Student: The target is a type II toxin-antitoxin system mRNA interferase toxin of the RelE/StbE family, from Lactobacillaceae.

Target sequence: MYNIKTTKLFDKRFANLGKYFLLSNDEIKEATEAIKYSIVELQQNGVLPDEYDDHVLEDEPWTGFNEYHVLDDLLVIYYRVDKKKNLRFTTITTHRELRKGNLD

Starting nanobody, numbered sequentially along the chain: QVQLQESGGGLVQAGGSLRLSCAASERDVDLYVVGWFRQAPGREREFLAQISLLLGSTYYAESVKDRTTISRDNAKNTVYLEMNNLNADDTGIYFCAASGRLNVDSIDDFKYWGQGTQVTVSS

Co-folded model of the target and the binder:
């Protein structure tokens, strides 16, 4: 099993998806369940189903972080801490917000 | 509102064990962490253990980790604290507390508290 840690930013955004993102009530419910499911899957198996499109980011400043999709433009960013089966959940974001960090 | 109810306290002989329960009634708030604390007379509350309701991961205070187990039964919406090899220093009021955060790192992250249950260890 993997050890899961989340940042305060991740926790705050997860608890308040509708405050931080333009989502319908149905989308908030869908994203909430997808995030919960994905965290448990990563804890147990260290991998996600293909539909999440979990992959390693290659551009600065996010080089080496993992990104996966829980809605079309709602992403979870996490990283692996070496070979010790530790996962650190950094934030929930959008492609636009992520690209601003990469382009600036 | 969230209501937390502790049970299982009382008089226990030294060298014995306790098993406390914390039942949560969740209505409009998702809870992700439950912790156990205790307070001896004249002292501040002491963290004992916590468990993630989503992940099942546990964290224990160093002083009690060798004789303490926290567990959950999600079907009953209940968290348990077991502690073995009790001594007089374990006497106090035991509280369960809950947080809506996935990651907690201070007592301030626990927003919901039970009333507490007394545990008294006799020789």
């Amino acid at each position: 099993m993997y050890n899961i840690k989340t940042t305060k930013l991740f926790d705050k955004r997860f608890a308040n998806l509708g405050k931080y993102f333009l989502l319908s009530n149905d989308e908030i419910k869908e994203a909430t369940e997808a995030i919960k499911y994905s965290i448990v899957e990563l804890q147990q198996n260290g991998v996600l189903p293909d539909e999440y499109d979990d992959h390693v980011l290659e551009d600065e400043p996010w080089t080496g972080f993992n990104e996966y999709h829980v809605l079309d433009d709602l992403l979870v960013i996490y990283y692996r801490v070496d070979k010790k089966k530790n996962l650190r959940f950094t934030t929930i974001t959008t492609h636009r917000e992520l690209r601003k960090g990469n382009l600036d | 509102q969230v209501q937390l109810q502790e049970s299982g306290g009382g008089l226990v002989q030294a060298g014995g064990s306790l098993r406390l329960s914390c039942a949560a009634s969740e209505r409009d708030v998702d809870l992700y962490v439950v912790g156990w604390f205790r307070q001896a007379p004249g002292r501040e509350r002491e963290f004992l253990a916590q468990i993630s309701l989503l992940l099942g991961s546990t964290y224990y205070a160093e002083s009690v980790k060798d004789r303490t187990t926290i567990s959950r039964d999600n079907a009953k919406n209940t968290v348990y604290l077991e502690m073995n090899n009790l001594n007089a220093d374990d006497t106090g009021i035991y509280f369960c507390a809950a947080s809506g955060r996935l990651n907690v790192d201070s007592i301030d992250d626990f927003k919901y508290w039970g009333q507490g249950t007394q545990v008294t260890v006799s020789s």

Tutor: All structures and outcomes here are computed predictions, not laboratory measurements.

Student: In the binder's CDR2, L54 packs against target K36 and V40, while L55 contacts target I4, V40 and Q43, with a backbone hydrogen bond to Q43. Does L54F+L55D strengthen binding?

Tutor: No, predicted binding gets much weaker, and no reliable pose emerges. Extra bulk at 54 or a charge on this largely nonpolar patch could each be responsible.

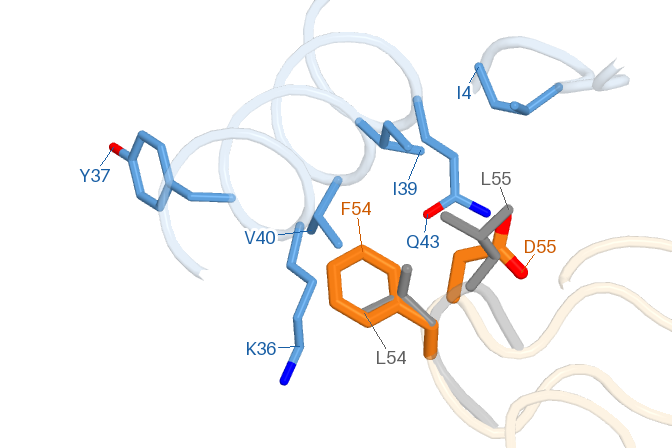
L54F+L55D overlaid on the earlier pose near target I4, K36, V40 and Q43, with old side chains gray, new ones orange and target residues blue. Throughout, dashed lines are the polar contacts of just the one model drawn; the text counts only contacts that most of the models share.

Student: How does L54R alone alter the interaction, replacing the leucine against target K36 and V40?

Tutor: The predicted interaction is greatly diminished, with no dependable placement. Arginine probably suits neither the nonpolar V40 nor the positive K36.

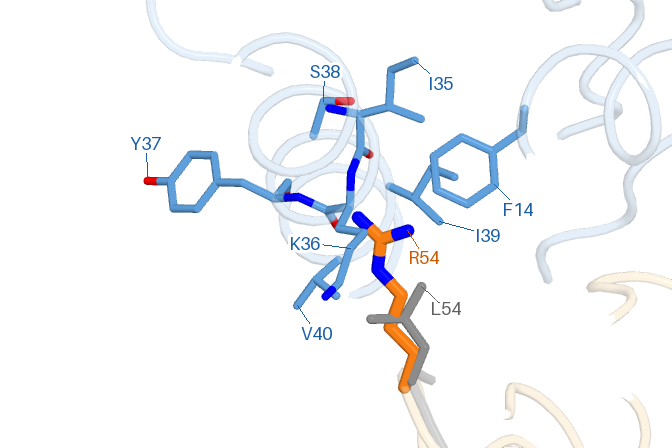
L54R overlaid on the earlier pose near target K36, I39 and V40.

Student: R101 in CDR3 sits near a like charge, target K8. Would R101Q bind better or worse than the baseline?

Tutor: Neither; it is predicted to be about the same. Q101 only grazes target K8 and D11, so removing the charge apparently gains little. The baseline stands.

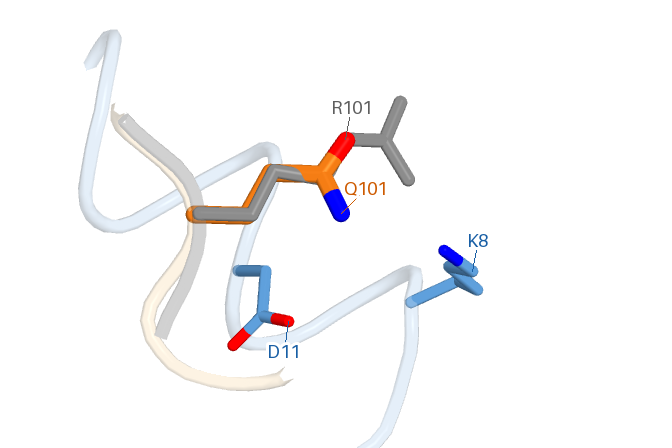
R101Q beside target K8 and D11.

Student: Is L54I, again at the contact with target K36 and V40, enhancing, neutral or detrimental?

Tutor: Strongly detrimental in the prediction, with no trustworthy pose. Isoleucine is as large and nonpolar as leucine but branches closer to the backbone, which suggests that shape matters here.

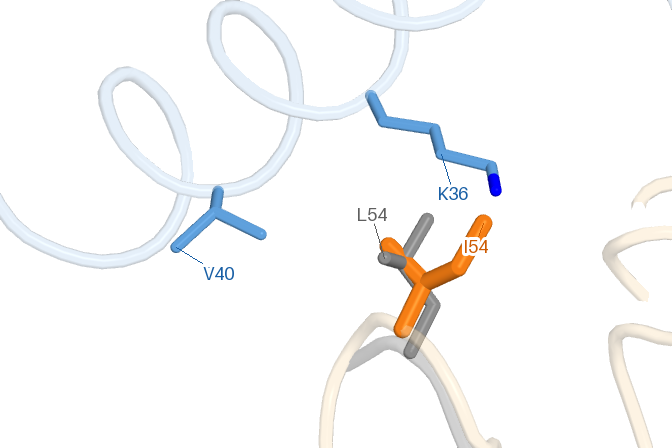
L54I beside target K36 and V40.

Student: L55 contacts target I4, V40 and Q43, and D105 in CDR3 forms a salt bridge with target K8. What happens to binding in L55E+D105Q?

Tutor: It is expected to fall sharply, and the binder finds no convincing position. The pair puts an acid on a nonpolar patch and removes a salt bridge; either could be costly.

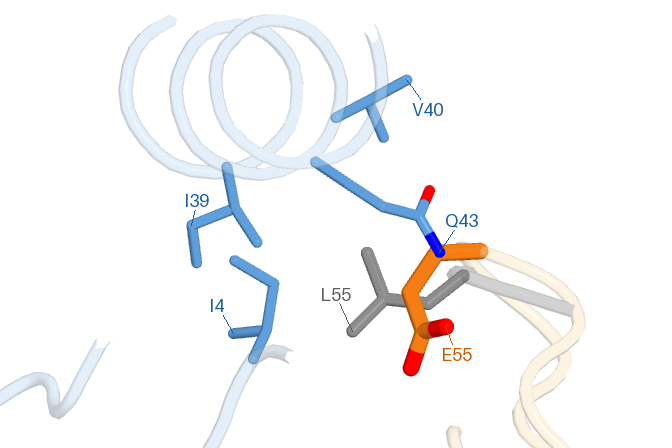
L55E overlaid on the earlier pose near target I4, I39, V40 and Q43.

Student: Y32 in CDR1 rests against target F14, and L54 against K36 and V40. Does Y32N+L54R strengthen binding?

Tutor: No, modelled binding gets far weaker, without a reliable pose. L54R does that alone, so this says little about Y32.

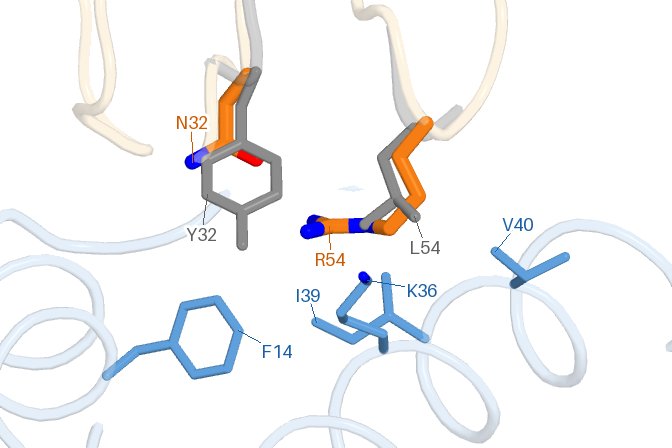
Y32N+L54R overlaid on the earlier pose near target F14, K36 and V40.

Student: N103 in CDR3 makes a backbone hydrogen bond to target D11. How does N103Y alter the interaction?

Tutor: The predicted interaction is enhanced, and this variant becomes the baseline. Y103 lies against K5 and T6 on a target strand, while binder L102 gains a backbone hydrogen bond to D11. The ring probably helps by covering more of the strand.

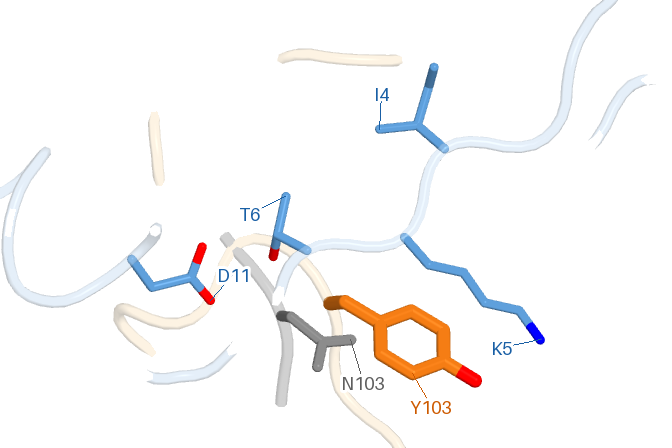
N103Y beside target K5, T6 and D11.

Student: D30 in CDR1 has no steady target contact, and Y103 lies on target K5 and T6. Would D30P+Y103M bind better or worse?

Tutor: Much worse than the baseline, by prediction. P30 makes no steady contact either, and M103 keeps only K5. Binder Y32 gains target K36, but L55 loses I39 and V40, and L102 loses T6. Proline may distort CDR1, or methionine may support the fit less well than the ring.

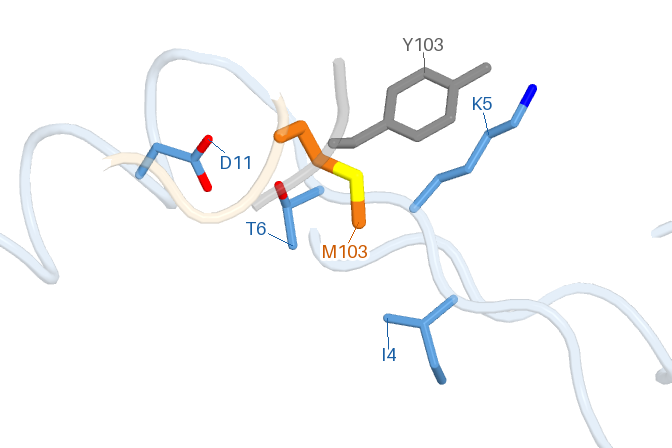
Y103M beside target K5, T6 and D11.

Student: L55 now contacts target I4, I39, V40 and Q43, and Y103 contacts K5 and T6. How would you classify L55Q+Y103E?

Tutor: Severely detrimental to predicted affinity, leaving no credible pose. Both mutations replace packing side chains with more polar ones, and their effects cannot be separated.

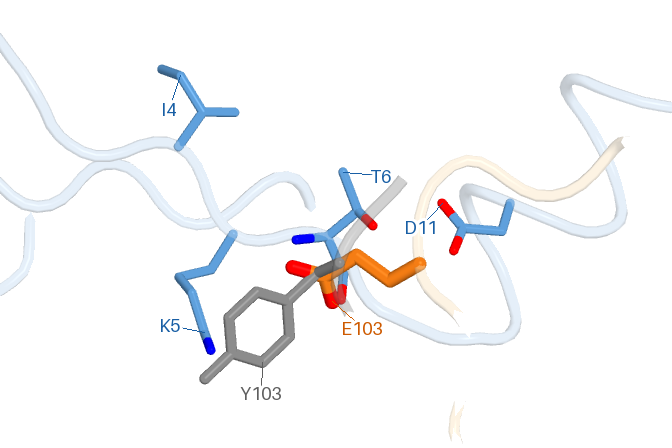
Y103E beside target K5, T6 and D11.

Student: What happens in D30Y+L55T, which changes the noncontacting D30 and the leucine against target I4, I39, V40 and Q43?

Tutor: Computed binding drops steeply. Y30 finds no steady partner and T55 packs only against Q43, although binder L54 picks up target I39. Threonine seems too short to cover the patch, but D30Y may contribute too.

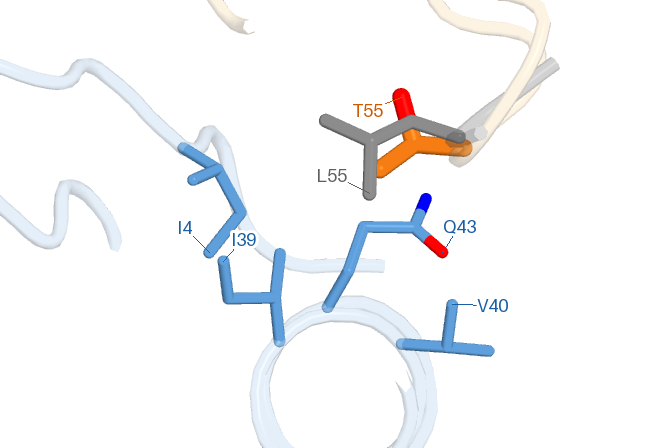
L55T beside target I4, I39, V40 and Q43.

Student: L102 in CDR3 nestles among target T6, F10, D11 and F14, with its backbone bond to D11. Does L102Q strengthen binding?

Tutor: No, predicted binding gets much weaker, and the pose becomes uncertain. A polar amide is probably a poor substitute for leucine against two phenylalanines.

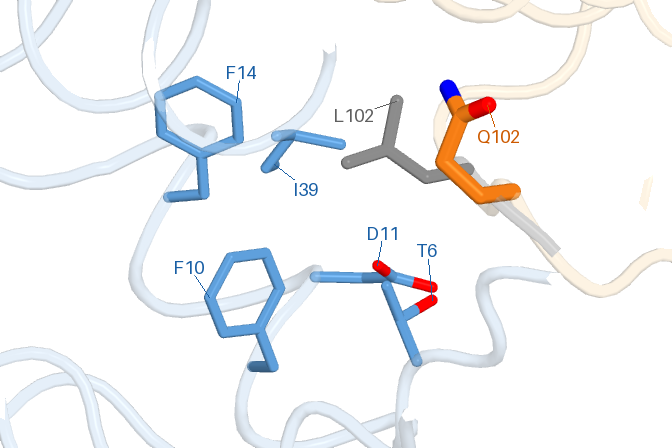
L102Q beside target T6, F10, D11 and F14.

Student: In this baseline, R101 packs against target K8 and D11, forms a salt bridge with D11 and hydrogen-bonds to the T6 backbone. Y103 lies on target K5 and T6. How does R101F+Y103S alter the interaction?

Tutor: The modelled interaction is enhanced, making this the baseline. F101 spreads across target K8, D11 and K12. S103 hydrogen-bonds to T6 through side chain and backbone, and makes a backbone bond to D11. Binder D109 also gains a salt bridge with K8. The ring may suit the lysines' hydrocarbon stems while serine fits close to the strand, but neither mutation can be credited alone.

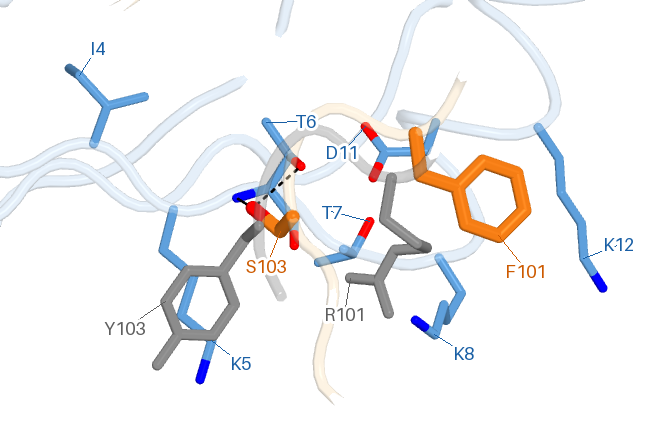
R101F+Y103S beside target T6, K8, D11 and K12.

Student: With F101 against target K8, D11 and K12, would F101L bind better or worse?

Tutor: Neither; the prediction is about the same, so F101 stays. L101 keeps K8 and D11 but loses K12, and binder L102 gains packing against D11. An aromatic ring appears unnecessary here.

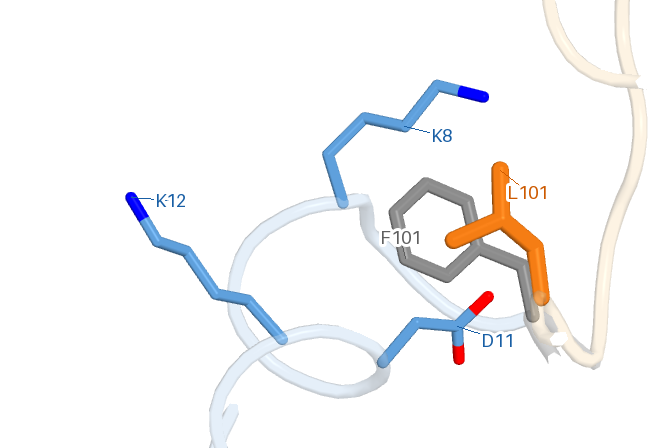
F101L beside target K8, D11 and K12.

Student: S103 hydrogen-bonds to target T6 and D11. Is S103E enhancing, neutral or detrimental?

Tutor: Detrimental, as predicted. E103 forms a salt bridge with target K5 and keeps the backbone bond to D11, but the T6 bonds disappear, and binder L55 loses target I39. The new charge pair seemingly cannot replace the close fit to T6.

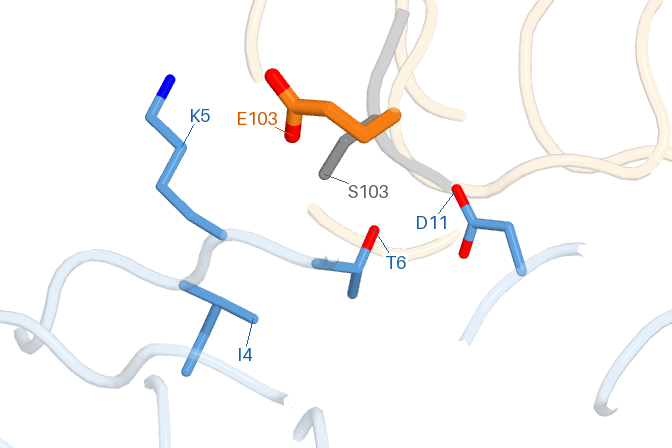
S103E beside target K5, T6 and D11.

Student: D30 now just brushes target T32, and G100 in CDR3 has no steady contact. What happens in D30N+G100V?

Tutor: Binding is expected to go up, and both mutations join the baseline. V100 packs against target A15, while N30 only skims T32 and K36. The added nonpolar contact is a plausible reason, though neither mutation is tried alone.

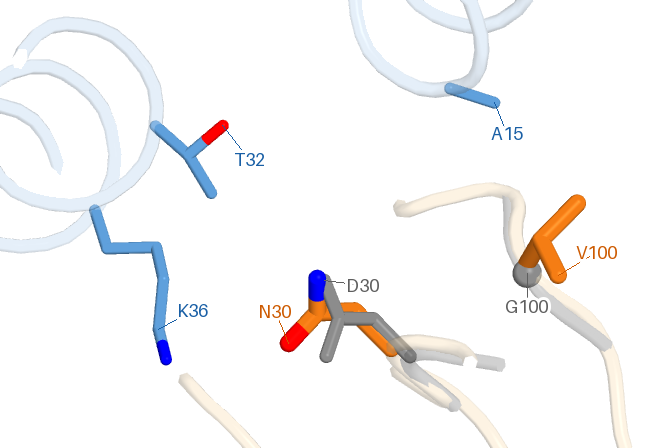
D30N+G100V beside target A15, T32 and K36.

Student: L54 now contacts target K36, I39 and V40, and D109 in CDR3 pairs with target K8. Does L54Y+D109A strengthen binding?

Tutor: No, predicted binding gets far weaker, with no reliable pose, so the baseline stands. Tyrosine may crowd the target helix, and alanine cannot make the salt bridge; either could explain it.

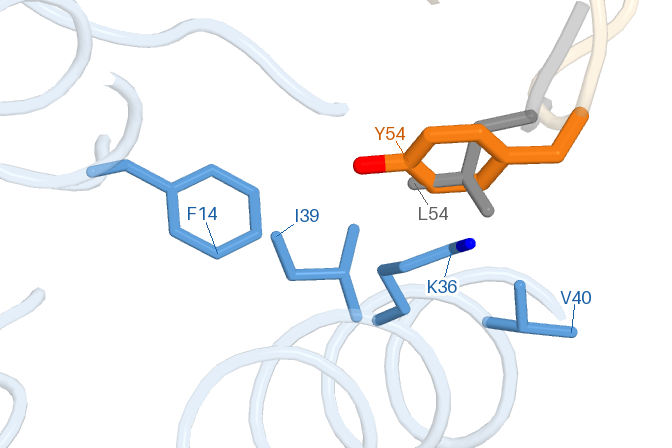
L54Y overlaid on the earlier pose near target K36, I39 and V40.

Student: Which design is best overall?

Tutor: The one carrying D30N+G100V+R101F+N103S relative to the start. It is predicted to bind far better than the starting nanobody, and its modelled interface is confident.

Final sequence: QVQLQESGGGLVQAGGSLRLSCAASERDVNLYVVGWFRQAPGREREFLAQISLLLGSTYYAESVKDRTTISRDNAKNTVYLEMNNLNADDTGIYFCAASVFLSVDSIDDFKYWGQGTQVTVSS

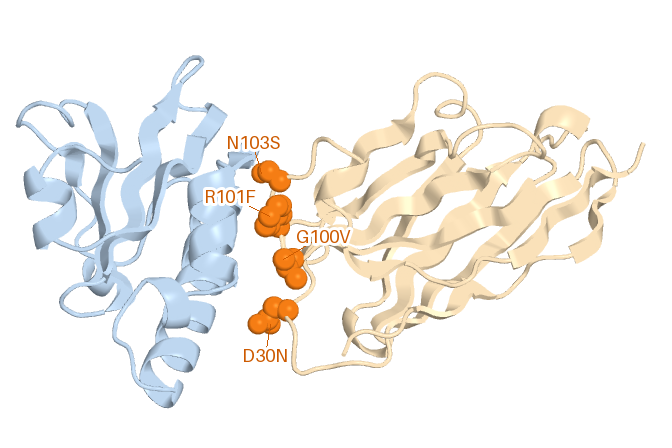
The final complex, with the target pale blue, the binder pale orange and side chains that differ from the start as orange spheres.

Student: What does this target want from a binder?

Tutor: The predictions favor leucines at binder positions 54, 55 and 102. L54 covers target K36, I39 and V40, and even isoleucine fares badly there. L102 meets target F10 and F14, where glutamine is very costly. L55 covers target I4, I39 and Q43; every polar or acidic replacement fares badly, though always alongside another mutation.

At binder 103, they favor serine bonding to target T6 over glutamate reaching for K5, and tyrosine over the original asparagine. Position 101 is more tolerant, with phenylalanine and leucine about equal against target K8 and D11. The best design also has V100 on target A15, Y32 on F14 and K36, and D105 and D109 paired with K8, though their separate contributions are unknown. The predictions advise against reshaping the three leucines or making them polar, and against trading close hydrogen bonds at 103 for a salt bridge.